Interviewer: The target is an HPr family phosphocarrier protein from Coriobacteriales.

Target sequence: MVTVHVSCGIPAGLHARPAAEFTALAQQFQSDIYLRNVSASGEFYNAKRPTQLLAADVWQNQLVELEIDGPDEEECARVLKQYLIGR

Starting minibinder sequence: SPPGETEAERRRRRAAFLGRLLKQAGDYIAENPDAPESVIFEFFEFLEGIKRGLRAYGDAQSEARIRHADRLIETLERNLVAWRRRMRAANQ

Computed backbone of the complex, before any changes:
Amino acid sequence: MVTVHVSCGIPAGLHARPAAEFTALAQQFQSDIYLRNVSASGEFYNAKRPTQLLAADVWQNQLVELEIDGPDEEECARVLKQYLIGR
Amino acid sequence: SPPGETEAERRRRRAAFLGRLLKQAGDYIAENPDAPESVIFEFFEFLEGIKRGLRAYGDAQSEARIRHADRLIETLERNLVAWRRRMRAANQ
């Protein structure tokens, strides 16, 4: 299992098109991927489900924690972290 | 829940959260009209959950939000028809 902490750099946050892109990207990996908004409720959501991603309510500059567990966890962590950074 | 939060404050915070989720669902649906059937059904369930939460409040704002959720459900129904039409065409 890999744990990632990253501040969301996406101007619109994880909403609308960024949310759809993030879930599509997460779905390319075999690993289980859970996300929480550390700056909010801190409840873990399945990052491969778009309604759960929206429920995390992630805005720009909020701290996100990813917990990734699976055969491709290291590459998944790099890709999703880079997406959340937004640069 | 924040420490020291009153029951009235918690009710307001929850109502505001449901309103934000409704707005974000609407924006997602508008930006992703080509979403596959599995995502459309996920949003049906999500919107019904939001409506159930809003029914606890009984005020005009919550009722307006329930009507908004129903309009989004109608949009999803049209998107589902469109998705199924596309899948039939793709399988020719």

However plausible, the structures and binding effects described here are computed, not measured.

Tyr28Trp, in the binder's first helix: good idea or bad idea for binding?

Designer: Neither, really. Predicted binding holds steady. The tyrosine lies against the target's Ala16, Ala19, Ala20, Pro50 and Leu54. Tryptophan keeps only Ala20 and Pro50, and binder Val39 loses touch with target Pro50. Perhaps the broader ring makes up for what is lost. The starting design remains the baseline.

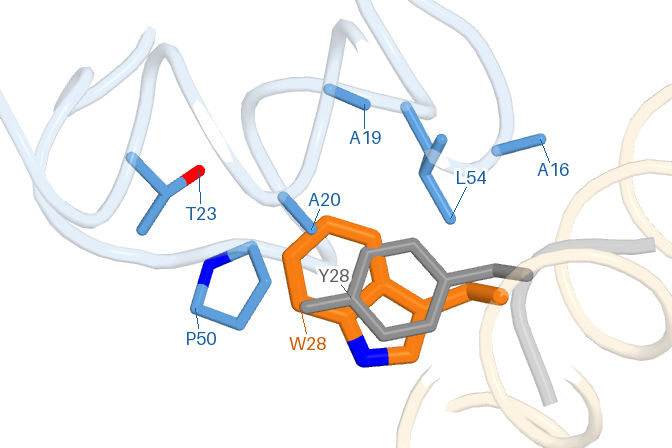
Tyr28Trp, with the old side chain in gray, the new one in orange and target residues, including Ala16, Ala20 and Pro50, in blue. Dashes in these pictures mark polar contacts in a single prediction; a bond that most other predictions lack is treated as absent in the text.

Interviewer: Is the Phe17Tyr variant better, worse or the same as the baseline for binding the target?

Designer: Far better, by prediction. Phenylalanine at this first-helix position rests against target Asp57. Tyrosine keeps that contact and adds a hydrogen bond to the backbone of target Ala55. The two side chains differ only by a hydroxyl, so the gain probably comes from anchoring a ring that already fits. This variant becomes the baseline.

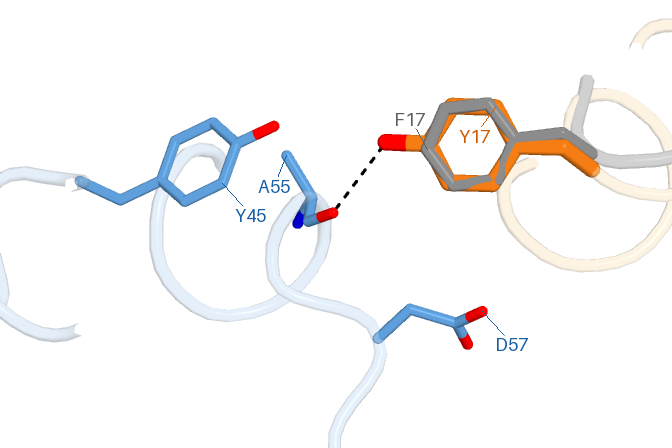
Phe17Tyr beside the target's Tyr45, Ala55 and Asp57.

Interviewer: Would the Leu22Val variant be preferred over that baseline?

Designer: Yes, it is predicted to bind better. Neither leucine nor valine at this spot in the first helix makes lasting contact with the target, so the contacts don't explain the gain. An effect on the binder's own packing is possible. Val22 is carried forward with Tyr17.

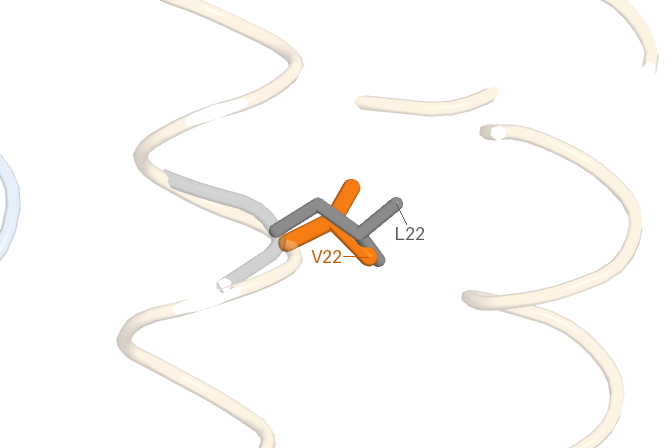
Leu22Val, with no target residue near enough to be drawn.

Interviewer: Is the Tyr28Met variant expected to keep, gain or lose binding?

Designer: It is expected to lose a great deal. In the current baseline, Tyr28 covers the target's Ala16, Ala19, Ala20 and Pro50. Methionine still reaches the alanines but trades Pro50 for Leu54, which binder Phe43 no longer touches. A new hydrogen bond from binder Gln24 to target His15 does not rescue it. A flexible chain seems a poor substitute for a flat ring against proline, and Tyr28 stays.

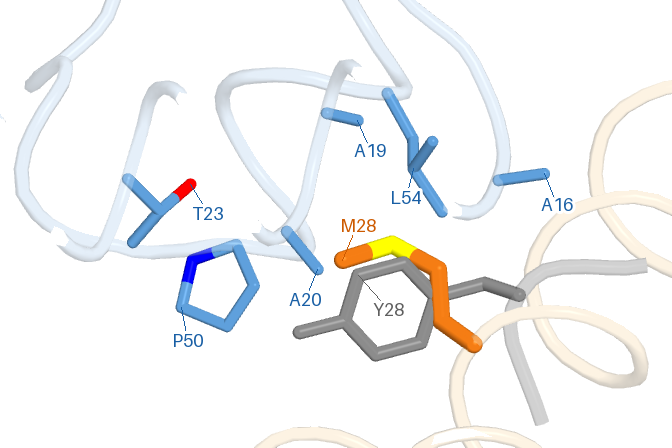
Tyr28Met among target residues including Ala16, Ala19, Ala20, Pro50 and Leu54.

Interviewer: Can Tyr28Gln be regarded as beneficial for engaging the target?

Designer: No, it is predicted to be strongly detrimental. Glutamine gives up the tyrosine's contacts with the target's alanines and Pro50, touching only Leu54, and binder Phe43 again loses that leucine. A polar amide probably has little to offer such a nonpolar patch. The baseline is unchanged.

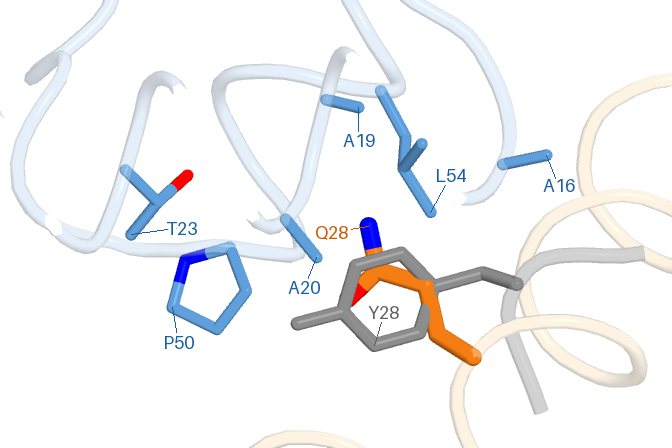
Tyr28Gln with the target's Ala16, Ala19, Ala20, Thr23, Pro50 and Leu54.

Interviewer: Ala25Leu, also in the first helix: good idea or bad idea?

Designer: Bad idea; predicted binding drops sharply. Alanine only grazes target Leu54, whereas leucine presses against it. But the binder's Phe43 and Phe46 both lose Leu54, and its Glu42 loses a hydrogen bond to the backbone of target Thr51. Although binder Tyr28 also picks up Leu54, the extra bulk appears to crowd out the second helix. Ala25 is kept.

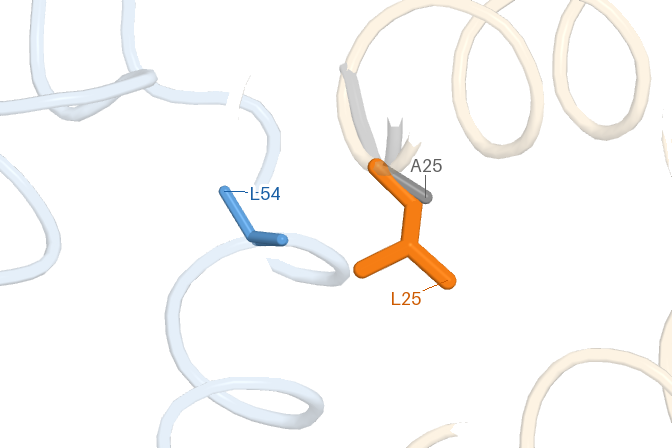
Ala25Leu next to target Leu54.

Interviewer: In that second helix, is Phe43Met better, worse or the same?

Designer: Worse, as modelled. Phenylalanine spans the target's Pro50, Thr51 and Leu54, while methionine reaches only Thr51. Binder Glu42 also slips off target Pro50, though binder Tyr28 gains Leu54. The slimmer side chain presumably cannot cover the surface that the ring does, so Phe43 remains.

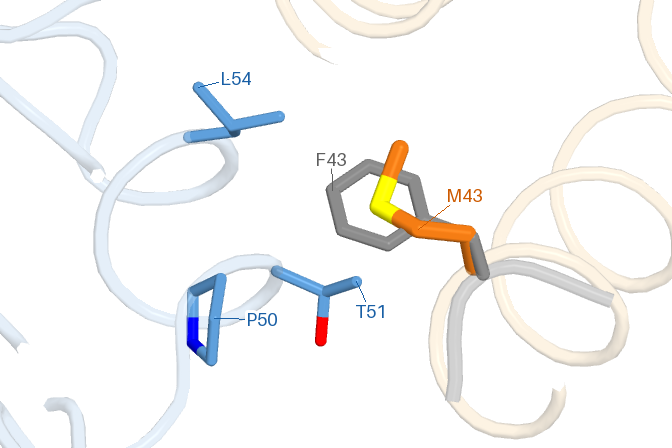
Phe43Met with the target's Pro50, Thr51 and Leu54.

Interviewer: Would the Glu31Arg variant be preferred over the baseline?

Designer: No, the baseline is predicted to bind far better and is retained. Glu31, late in the first helix, only brushes the target's Ala16 and Arg17. Arginine makes fuller contact with both, while binder Phe46 loses target Leu54. The likely trouble is charge: the substitution replaces a negative side chain with a positive one right beside the target's positive Arg17.

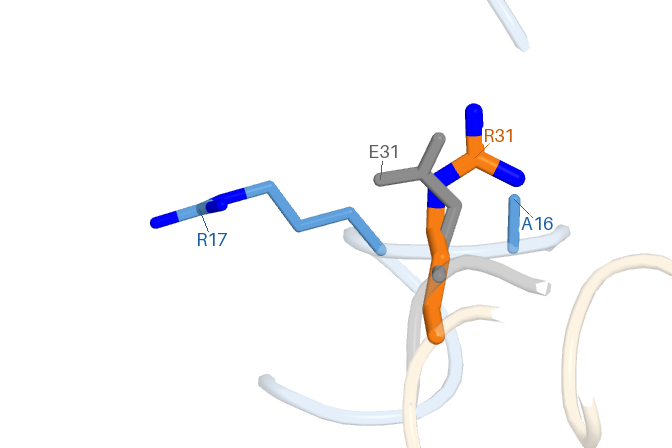
Glu31Arg beside the target's Ala16 and Arg17.

Interviewer: Should we expect Phe46Thr to keep, gain or lose binding?

Designer: Expect a large loss. From the second helix, Phe46 leans on the target's Thr51 and Leu54, and threonine retains only Thr51. Binder Glu42 also stops packing against target Pro50 and Thr51, while binder Tyr28 gains Leu54. This suggests that the large ring both covers the target and helps seat its neighbor. Phe46 stays.

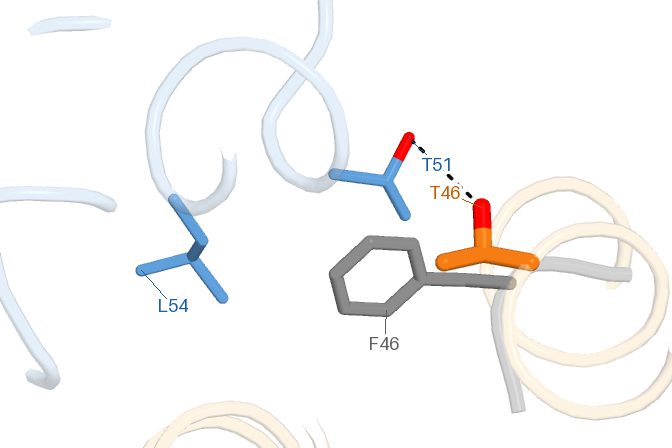
Phe46Thr near the target's Thr51 and Leu54.

Interviewer: Does Phe43Val count as beneficial?

Designer: No, its computed effect is severely detrimental. Like methionine, valine holds on to target Thr51 but loses Pro50 and Leu54, with binder Tyr28 picking up the latter. The contacts alone don't say why valine suffers more, though its short, branched side chain may leave a bigger gap. It is not carried forward.

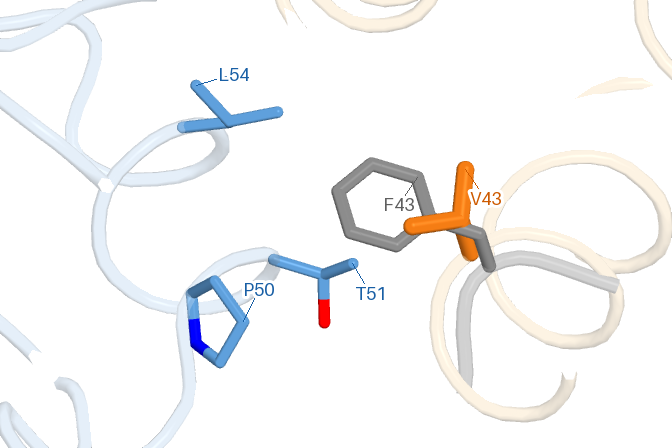
Phe43Val alongside the target's Pro50, Thr51 and Leu54.

Interviewer: Back in the first helix, is Tyr17Lys a good idea or a bad one?

Designer: A bad one; modelled binding falls steeply. Lysine preserves the hydrogen bond to the backbone of target Ala55, and binder Tyr28 gains target Leu54, but the packing against target Asp57 disappears. A positive charge near an aspartate might sound attractive, yet this site seems to need the ring as well as the hydrogen bond. The baseline keeps Tyr17.

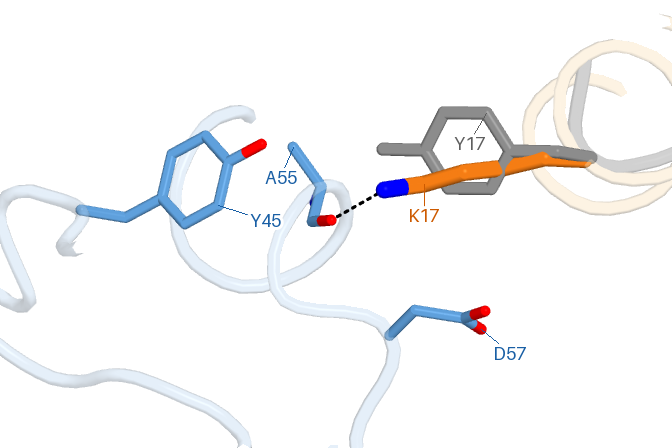
Tyr17Lys with the target's Tyr45, Ala55 and Asp57.

Interviewer: How does Phe43Gln compare with the baseline: better, worse or the same?

Designer: Far worse, by prediction. Where phenylalanine sits against the target's Pro50, Thr51 and Leu54, this variant cannot be placed on the target with any confidence, so its contacts are unknown. A polar amide plausibly disrupts a largely hydrophobic part of the interface. Phe43 is retained.

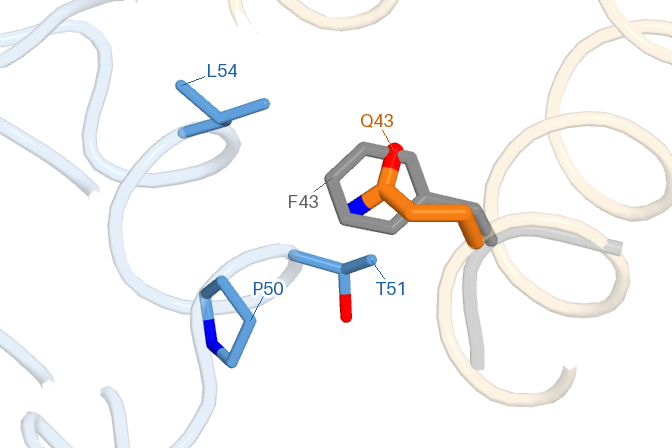
Phe43Gln, overlaid on the baseline's pose, with the target's Pro50, Thr51 and Leu54.

Interviewer: Would Arg20Tyr be preferred for engaging the target?

Designer: No, the baseline has better predicted binding. Arg20, in the binder's first helix, forms a salt bridge with target Asp57. Tyrosine instead lies against Asp57 and hydrogen-bonds to it and to target Trp59. Meanwhile, binder Tyr17 loses its hold on both Ala55 and Asp57, and target Leu54 swaps binder Phe46 for Tyr28. The new bonds apparently don't repay the lost charge pair and the disturbed neighbor, so Arg20 stays.

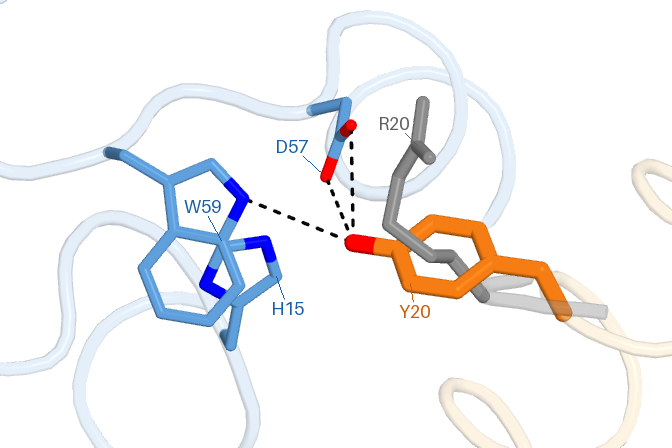
Arg20Tyr among the target's His15, Asp57 and Trp59.

Interviewer: Is the Leu21Ala variant likely to keep, gain or lose binding?

Designer: The prediction is a heavy loss. Leu21, in the first helix, only skims the target's Leu54 and Ala55, yet with alanine no reliable arrangement of the complex emerges. Such light contacts don't account for so large an effect. Leucine may fill space or support the binder's helices in a way a methyl group cannot. It stays in the baseline.

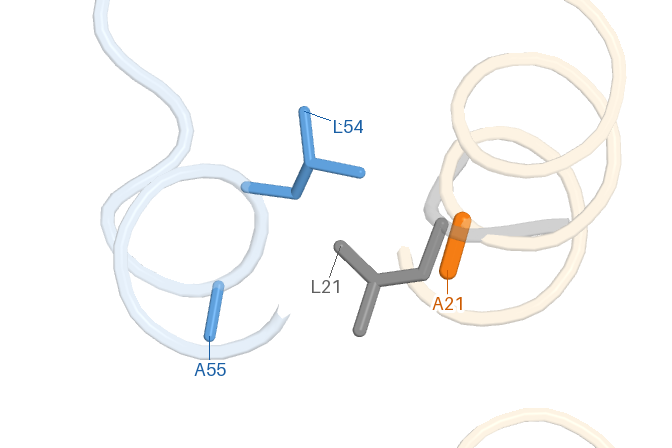
Leu21Ala next to the target's Leu54 and Ala55.

Interviewer: Can Tyr28Val be considered beneficial?

Designer: No, it is modelled as very detrimental. Valine keeps target Ala16 and reaches Leu54, but loses Ala19, Ala20 and Pro50. Binder Asp27 gains contact with target Ala16, without making up the difference. As with methionine and glutamine, Pro50 is lost, whereas tryptophan keeps it, which points to a need for an aromatic ring. Tyr28 is kept.

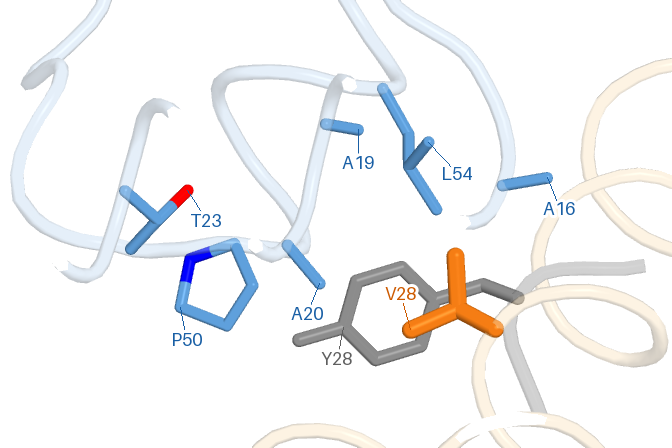
Tyr28Val amid target residues including Ala16, Ala19, Ala20, Pro50 and Leu54.

Interviewer: Asn32Thr, in the loop after the first helix: good idea or bad idea?

Designer: Good idea; predicted affinity rises. Asparagine makes glancing contact with the target's Ala16 and Ala20, and threonine with Ala20 alone. Binder Tyr28 gains target Leu54 as Phe46 loses it, but that exchange also occurs in variants that fare worse, so the contacts give no clear explanation. Thr32 joins the baseline.

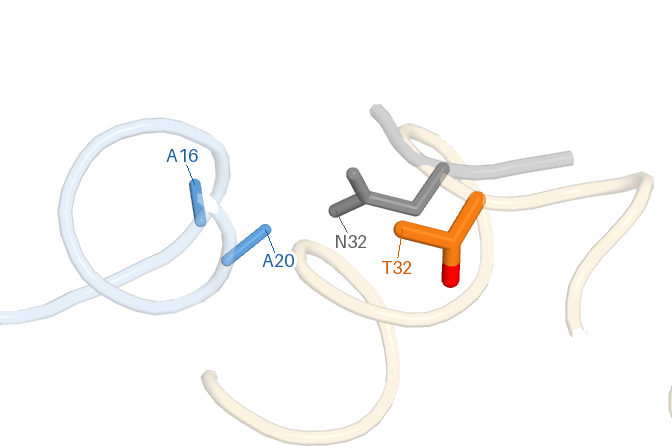
Asn32Thr beside the target's Ala16 and Ala20.

Interviewer: Which design comes out best overall?

Designer: The one carrying Phe17Tyr/Leu22Val/Asn32Thr. It is predicted to bind far better than the starting design, and its interface is modelled with confidence.

Final sequence: SPPGETEAERRRRRAAYLGRLVKQAGDYIAETPDAPESVIFEFFEFLEGIKRGLRAYGDAQSEARIRHADRLIETLERNLVAWRRRMRAANQ

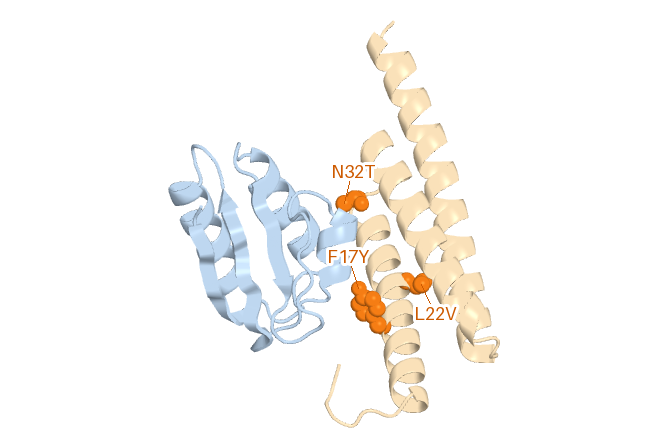
The whole final complex, with the target in pale blue, the binder in pale orange and the Phe17Tyr/Leu22Val/Asn32Thr side chains as orange spheres.

Interviewer: So what does this target want from a binder?

Designer: The predictions favor an aromatic center with complementary charges around it. Binder Tyr28 covers the target's Ala19, Ala20, Pro50 and Leu54, and tryptophan is the only replacement tried there that holds level. Binder Phe43 spans target Pro50, Thr51 and Leu54, with Phe46 alongside on Thr51. At binder position 17, they favor tyrosine, which offers a ring to target Asp57 and a hydrogen bond to the backbone of Ala55.

In the final model, binder Arg20, Glu31 and Glu42 form salt bridges with target Asp57, Arg17 and Arg49, respectively. Glu42 also hydrogen-bonds to target Thr51, though no substitution tests its importance. Binder positions with little or no contact matter too, with Leu21, Val22, Ala25 and Thr32 each favored over the one alternative compared.

The predictions argue against removing the binder's interface rings, trading away its Arg20 salt bridge, putting a positive charge beside target Arg17, trimming binder Leu21 or adding bulk at position 25. A new contact is worth judging by what its neighbors lose.